# A minibinder for a bacterial integron gene cassette protein

Target sequence: MDLRADCCVFGALSENGAVMTADTNYRAGIKLQFKSEWASFAATFARFEYALKMAGYLKYDKLGVSAEAGWAGFARDLGDGFLAECRADPALAVLFVAPPRLLKVEKDQAVAWKKARAVNGLADVFAVVADVQRNLFHGETRVHGERDGALINAAQELLDQTFASALKRADMPKLVRFCAAFRFTA

Starting binder sequence: SEAKRIFEEFLKTYQDNSEELERIAEENGIDDAEFIKAFYLAFQAGKAAGKSPQEILAEFIALYQ

Folding the sequences together gives this model.
């Protein structure tokens, strides 16, 4: 191994005497604020959106626009039977009972937390999951002792149960395509 | 359906008492999802035993006194 490479590593850590400050080493603090299970949820959500688009679940069907995942059509195809399972499962209850609040613009360019989305059907449940993901990606997820971490965990669980439910629907061609796209191809 | 009615009754009971329940969870350092899960489990069991929502709520809160 090149001694210069080893020396560069040690020099970057100690030899030049440089003082690391919060202004120059903020990435370490930011990394500690973003838990690994939050990254797992974000990746699962991203995989769902990809698989939805590949299966033809599209928010808009206008030619030439950017493809966006169509969660409403997906909810409709999964059906009220799956919604009933979600409602009966205490592990998912927080998504119905205490969905995330949303950060909104107020007067004088201030912001305030808005009342959470009403949850009346499966499409609304998926909208809650999207709200959880949006808050996470916009840095609005709070680190300490709050509902936000519990919402991420419940949202992940919902997505896991959603894939399991979709796997049972060989009768639904779009759900078959969704499952095929969701799996990593060999 | 029976499961849907139990859910709706649970949701109303939680929402009507949310400030007190959230305070109890916070005071005991209990994760919100775990607390809501525990209450829903108690609610399902209490309904199966013929208890009213008020009886179930009072018994659940008493566990944290």
């Amino acid at each position: 191994m090149d001694l210069r490479a080893d020396c560069c590593v040690f020099g970057a850590l100690s030899e030049n005497g440089a003082v690391m400050t919060a202004d120059t080493n903020y990435r370490a603090g930011i990394k500690l604020q973003f838990k690994s299970e939050w990254a797992s949820f974000a990746a699962t959500f991203a995989r769902f959106e990809y698989a939805l688009k590949m299966a033809g679940y599209l928010k808009y069907d206008k030619l030439g626009v950017s493809a966006e995942a169509g969660w409403a059509g997906f909810a409709r195809d999964l059906g009220d039977g799956f919604l009933a399972e979600c409602r009966a499962d205490p592990a998912l209850a927080v998504l119905f009972v205490a969905p995330p609040r949303l950060l909104k613009v107020e007067k004088d360019q201030a912001v305030a937390w808005k009342k959470a989305r009403a949850v009346n059907g499966l499409a609304d449940v998926f909208a809650v999951v999207a709200d959880v993901q949006r808050n996470l990606f916009h840095g609005e997820t709070r680190v300490h002792g709050e509902r936000d971490g519990a919402l991420i965990n419940a949202a992940q669980e919902l997505l896991d149960q959603t894939f399991a439910s979709a796997l049972k629907r060989a009768d639904m061609p779009k759900l078959v395509r969704f499952c095929a796209a969701f799996r990593f191809t060999a | 359906s029976e499961a849907k009615r139990i859910f709706e009754e649970f949701l109303k009971t939680y929402q009507d008492n949310s400030e007190e329940l959230e305070r109890i969870a916070e005071e005991n350092g209990i994760d919100d999802a775990e607390f809501i899960k525990a209450f829903y489990l108690a609610f399902q069991a209490g309904k199966a035993a013929g208890k009213s929502p008020q009886e179930i709520l009072a018994e659940f809160i008493a566990l944290y006194q």

The site on this integron gene cassette protein was largely helical. At its center lay a hydrophobic patch of target residues A93, V94, F96 and V97, with R87, A88 and P90 to one side. The target's loop residues A98 and V119, and a helix carrying E146, R147 and A150, bordered the patch.

The 65-residue binder met this surface with two helices. The first laid F7, F10, L11 and Y14 along the target's R87, F96 and V97. The second, from D32 to Q44, reached from the target's R147 across the patch to P90 and A88. All structures and binding outcomes described here were computed, and none was measured. Each variant made one change to the best design so far and was compared with it.

## The binder's first helix

The first variant was L11K, at a leucine that rested against the target's V97. Computed binding went up sharply, and the change was carried forward. The lysine still lay against V97 and added a hydrogen bond to the backbone of the target's V119. Elsewhere, binder K4 and F10 gained contacts with target R87 and A93, respectively, and binder Q15 formed a hydrogen bond to the V97 backbone. Lysine probably suited this position because its hydrocarbon stem can cover a nonpolar surface while its amino group reaches a backbone carbonyl.

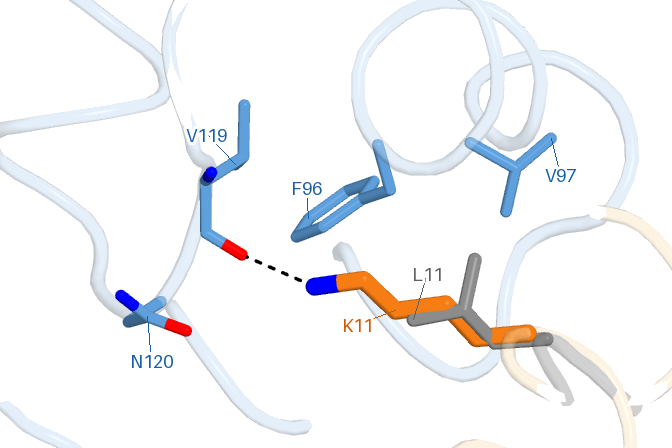
L11K is shown with the old side chain in gray, the new one in orange and target residues F96, V97, V119 and N120 in blue. Here and below, any dashes link polar atoms that lie close in one sampled model; the text counts only contacts that most of the models share.

E22L replaced a glutamate that formed a salt bridge with the target's R147. Computed binding stayed about level, and E22 was retained. The leucine found no lasting partner on the target, which suggested that the salt bridge had added little. Exposed charge pairs often gain about as much from each other as they give up in contact with water.

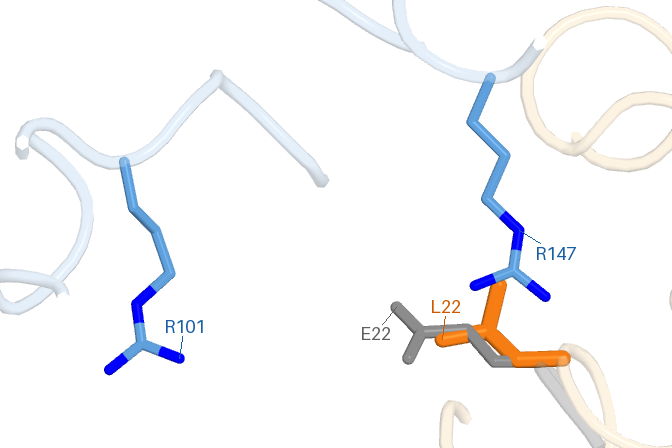
E22L is shown with target residues R101 and R147.

Q15Y put an aromatic ring in place of the glutamine that hydrogen-bonded to the target's V97 backbone. The variant underperformed by a wide margin in silico and was dropped. It could not be placed reliably on the target, so its contacts were unknown. Tyrosine may have been too large and rigid to reproduce the amide's hydrogen bond.

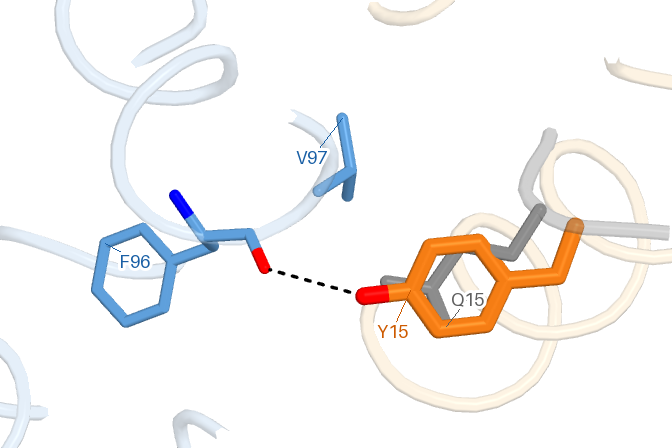
Q15Y is shown near the target's F96 and V97.

## The binder's second helix

I36K changed an isoleucine that sat on the target's A93, V94 and V97. Computed binding fell steeply, and the isoleucine stayed. No trustworthy bound arrangement emerged. A likely reason was the cost of burying a charge on the hydrophobic patch without a partner to compensate for its lost water.

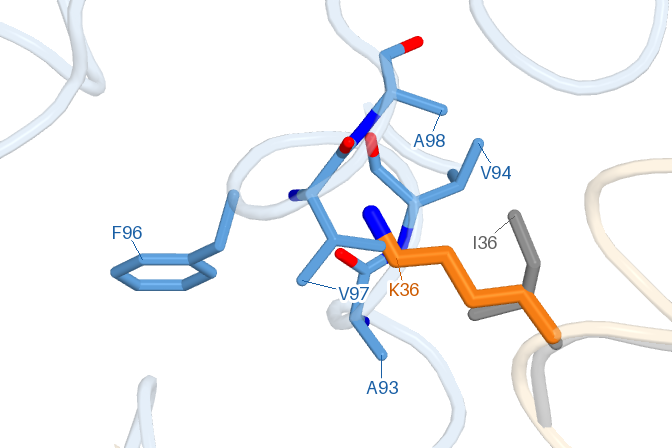
I36K is laid onto the earlier design's pose, among target residues A93, V94, F96, V97 and A98.

Next came D32L. The aspartate lay against the target's R147, although the salt bridge they shared in the starting design was no longer present. This variant outperformed the best design so far in silico and took its place. Leucine kept the contact with R147, so the contacts alone did not explain the gain. One possibility was that it matched the hydrocarbon part of the arginine better and was cheaper to remove from water.

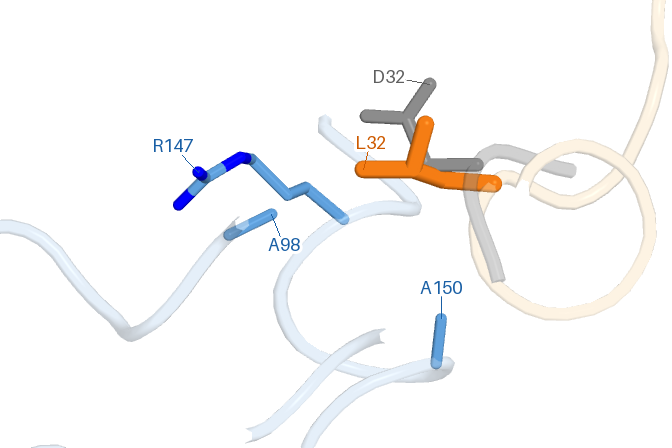
D32L is shown with the target's A98, R147 and A150.

I36V shortened the isoleucine over the target's A93, V94 and V97 by a single carbon. Computed binding rose by a large margin, and the valine was kept. It touched the same target residues, while binder Y14 gained a contact with target A98. The smaller side chain may have let the helices settle closer to the patch. Together with I36K, this pointed to a position that favored a compact nonpolar residue.

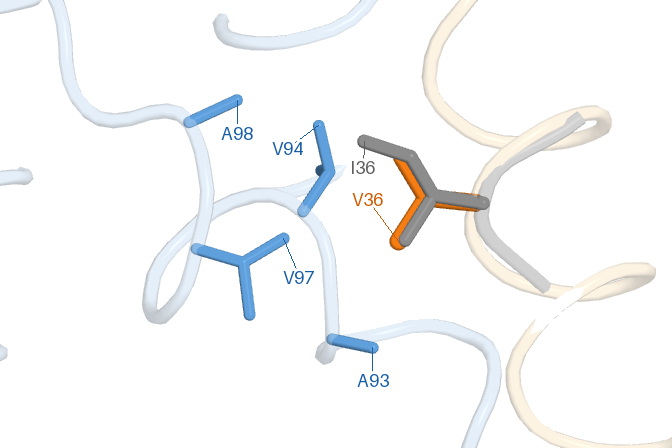
I36V is shown against target residues A93, V94, V97 and A98.

L41Y enlarged a leucine that leaned on the target's P90. Computed binding went down, so L41 remained. The tyrosine also touched P90, and no lost contact accounted for the decline. Its broad, flat ring may simply have fitted less comfortably beside the proline.

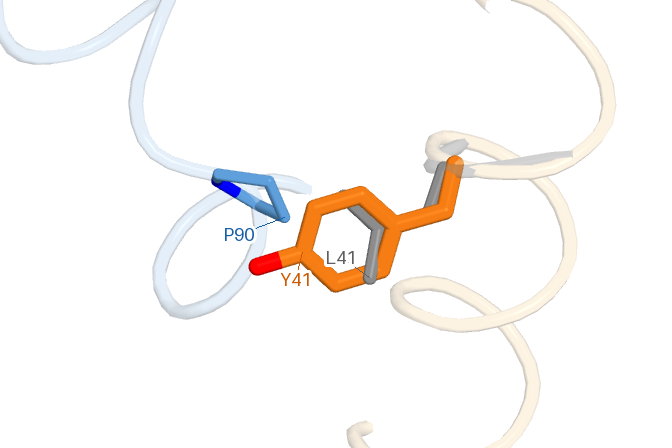
L41Y is shown beside the target's P90.

## The flanks of the target's patch

On the binder's first helix, F7R replaced a phenylalanine in contact with the target's R87 and F96. The variant underperformed heavily in silico and was set aside, with its position on the target unresolved. The change removed an aromatic partner for F96 and would have brought a positive charge near R87. Either effect could have contributed.

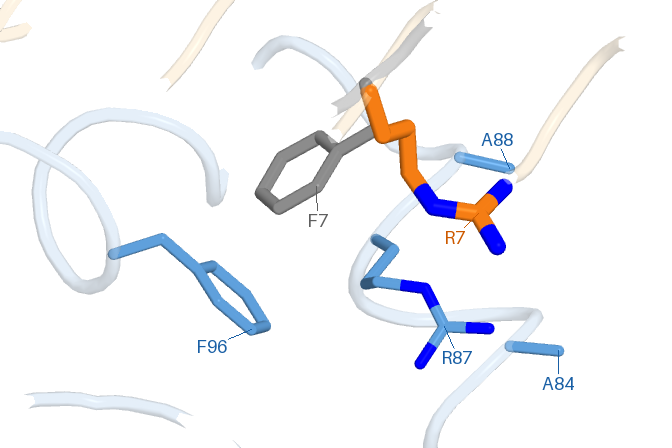
F7R is overlaid on the earlier design's pose, with target residues A84, R87, A88 and F96.

D31V altered a binder loop residue that only grazed the target's A150. Computed binding declined, and the aspartate was retained. Valine actually made fuller contact with A150, so the contacts did not explain the result. Aspartate accommodates loop conformations that are awkward for a beta-branched residue such as valine, and the cost may have arisen within the binder.

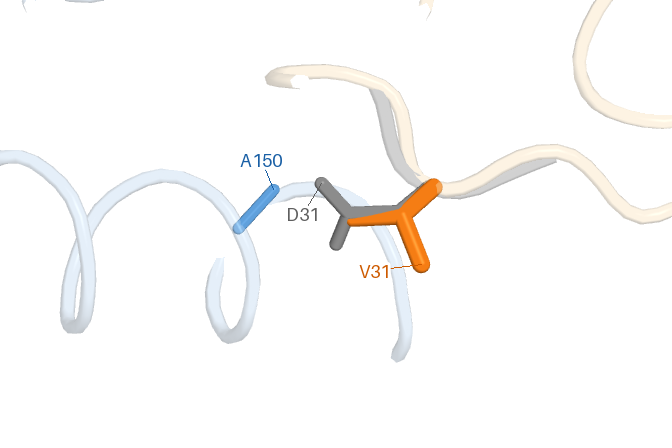
D31V is shown next to the target's A150.

K37L exchanged a lysine lying against the target's P90 for a shorter, branched, uncharged residue. Computed binding dropped a long way, and K37 stayed. The modelled complex was too uncertain to show why. Lysine's flexible stem may have followed the proline ring while leaving its charge in water or near the target's D89, an arrangement leucine could not copy.

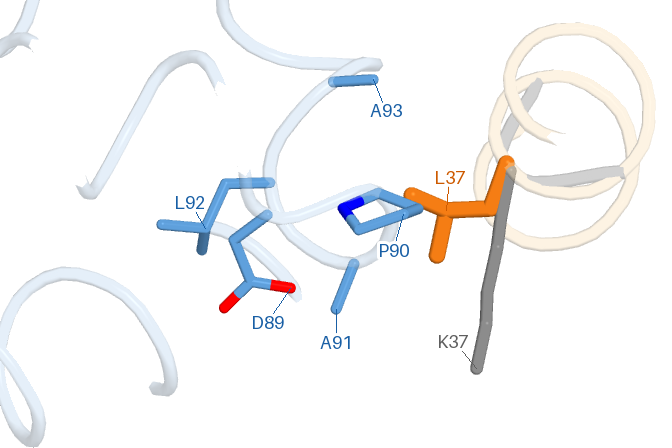
K37L is laid onto the earlier design's pose, alongside target residues D89 through A93.

Q44R changed a glutamine that had hydrogen-bonded to the backbone of the target's A88 in the starting design but by now had no consistent contact. Computed binding went up, and this variant became the best design so far. Arginine formed a hydrogen bond to that same A88 backbone. Its greater reach and its guanidinium group, a good hydrogen-bond donor, probably made the carbonyl easier to engage.

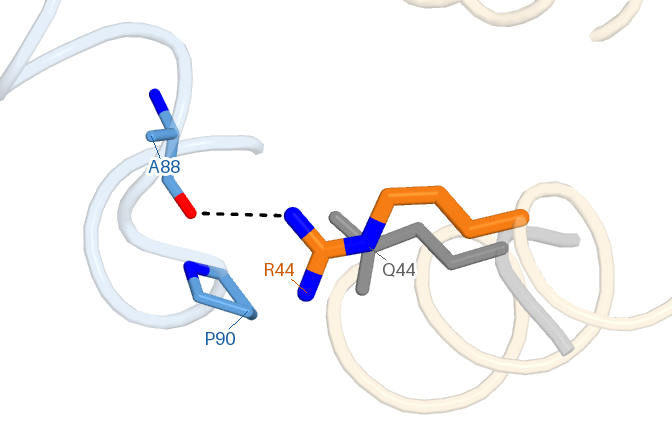
Q44R is shown with the target's A88 and P90.

F7I put an aliphatic side chain in place of the ring that met the target's R87 and F96. In silico, the variant underperformed severely, and it was not kept. Its binding geometry could not be settled. Since both a charged and a nonpolar replacement had fared poorly, hydrophobicity alone seemed insufficient here, and the size and flat shape of phenylalanine probably mattered.

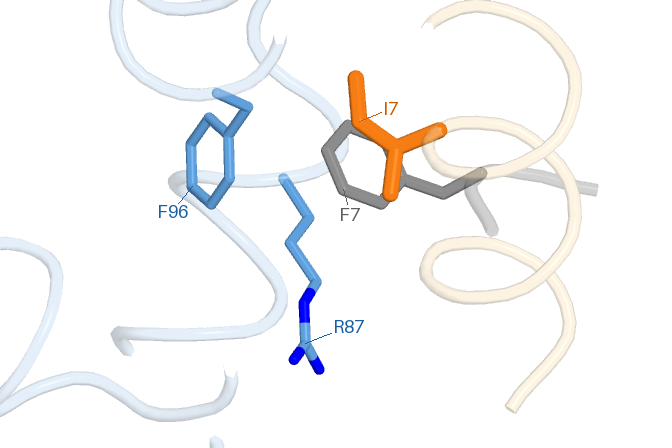
F7I is shown with target residues R87 and F96.

## The target's exposed backbone and nearby side chains

K11R swapped one positive residue for another where lysine touched the target's V97 and hydrogen-bonded to its V119 backbone. Computed binding was essentially unchanged, so the lysine stayed. Arginine reproduced both interactions. This supported the idea that the advantage over leucine came from a long stem ending in a hydrogen-bond donor, which either residue could supply.

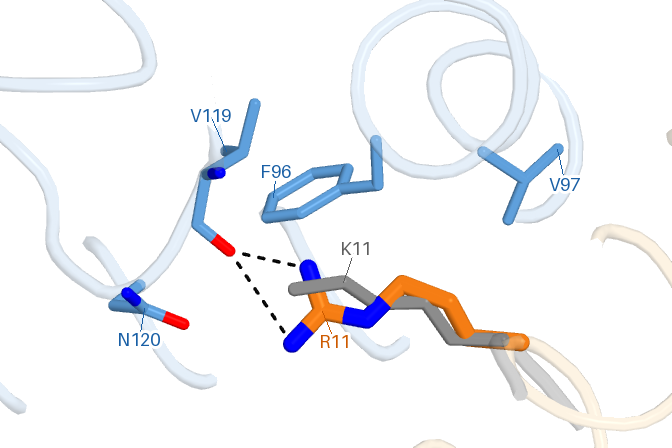
K11R is shown among the target's F96, V97, V119 and N120.

Q15K replaced a glutamine that by this stage both rested on the target's V97 and hydrogen-bonded to its backbone. Computed binding went down sharply, and Q15 was retained. The prediction gave no dependable picture of the complex. Lysine and tyrosine can both donate hydrogen bonds, yet neither had substituted for glutamine, suggesting that the length and geometry of the neutral amide were important.

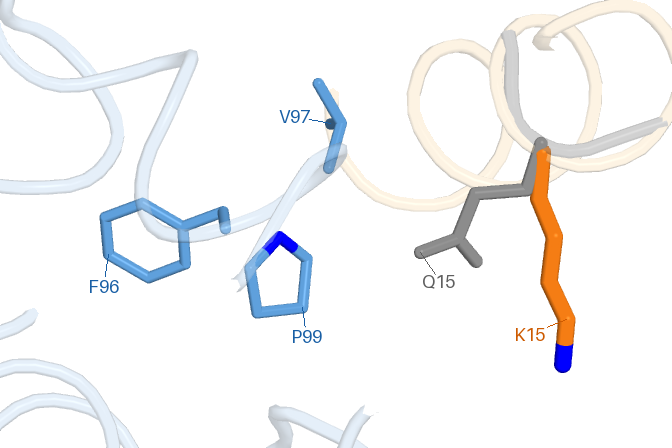
Q15K is overlaid on the earlier design's pose, near target residues F96, V97 and P99.

Y40L removed a tyrosine that touched the target's P90 and hydrogen-bonded to its R87 backbone. The variant roughly matched the best design so far in silico and was not adopted. Leucine kept the P90 contact but lost the hydrogen bond. Meanwhile, binder R44 gained a bond to the R87 backbone and came to lie against target A88. This neighbor may have compensated, so the tolerance for leucine might not hold without R44.

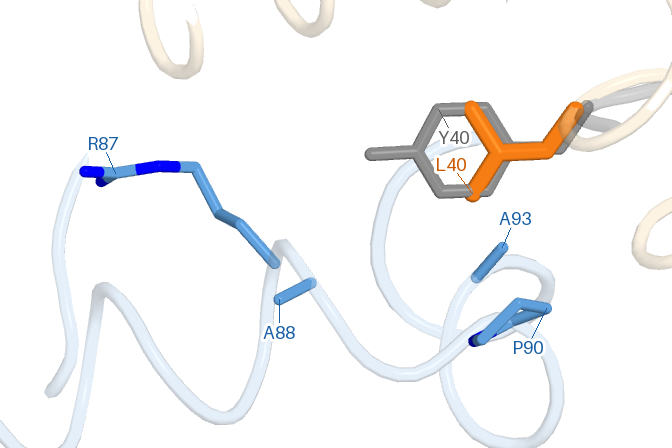
Y40L is shown with the target's R87, A88, P90 and A93.

Y14N put a small polar residue where tyrosine covered the target's V97 and A98. A large fall in computed binding followed, and the tyrosine stayed. No well-defined binding mode remained to inspect. Asparagine was probably too short and too polar to cover the same nonpolar surface.

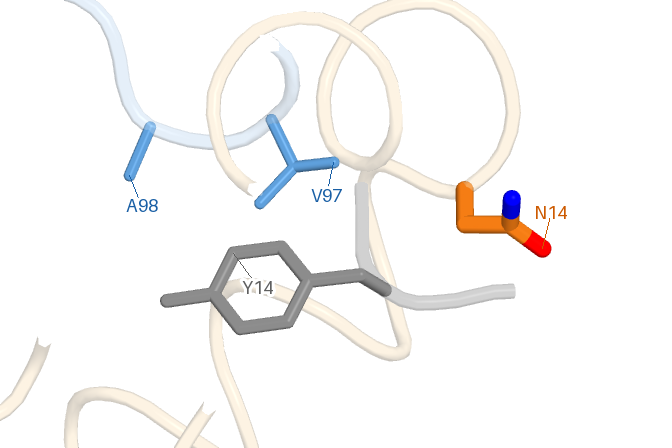
Y14N is laid onto the earlier design's pose, beside target residues V97 and A98.

K4L removed the positive charge from a side chain lying against the target's R87, itself positive. Computed binding held about steady, and K4 remained. Leucine touched R87 as the lysine had. Any repulsion between the two charges was apparently minor, perhaps because their flexible tips could point apart into water.

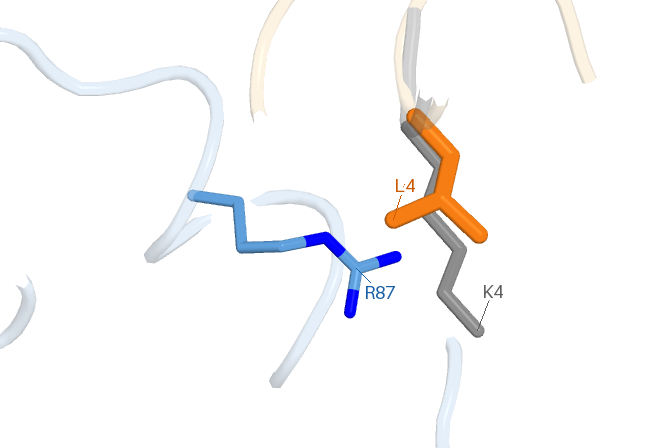
K4L is shown next to the target's R87.

## The interface as a whole

The best design overall was L11K+D32L+I36V+Q44R. It outperformed the starting design by a wide margin in silico, and its interface was predicted with confidence.

Final binder sequence: SEAKRIFEEFKKTYQDNSEELERIAEENGIDLAEFVKAFYLAFRAGKAAGKSPQEILAEFIALYQ

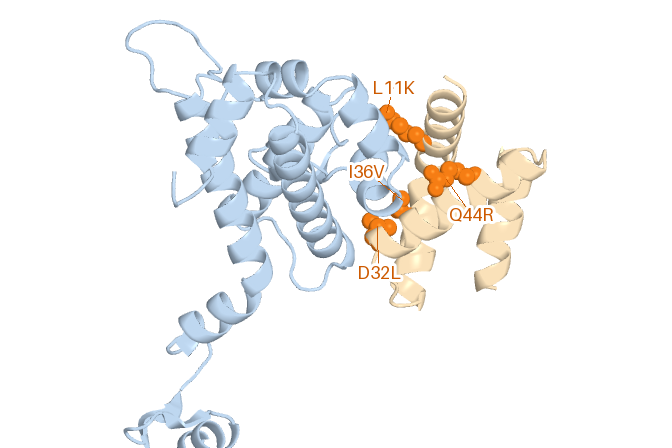
The whole final complex is shown with the target in pale blue, the binder in pale orange and the side chains that differ from the start as orange spheres.

The predictions favored a closely fitted nonpolar center over the target's A93, V94, F96 and V97. On the binder, that meant aromatic rings at F7 and Y14 and a compact valine at position 36. Binder F10 and A33 also touched the patch but were never varied. On the flanks, leucine was preferred to aspartate at binder position 32, against the target's R147, while binder K37 and L41 suited the target's P90.

Around that center, the predictions favored side chains able to donate hydrogen bonds to the target's backbone: lysine or arginine at binder position 11 for V119, glutamine at 15 for V97, and arginine at 44 for A88. Binder positions 4, 22 and 40 each accepted leucine with little effect on computed binding, although position 40 was tested only alongside R44.

The predictions argued against putting a charge at binder position 36, removing the rings at 7 or 14, or replacing Q15. They also discouraged adding hydrophobicity or bulk indiscriminately at the edges, since valine at 31, leucine at 37 and tyrosine at 41 all lowered computed binding.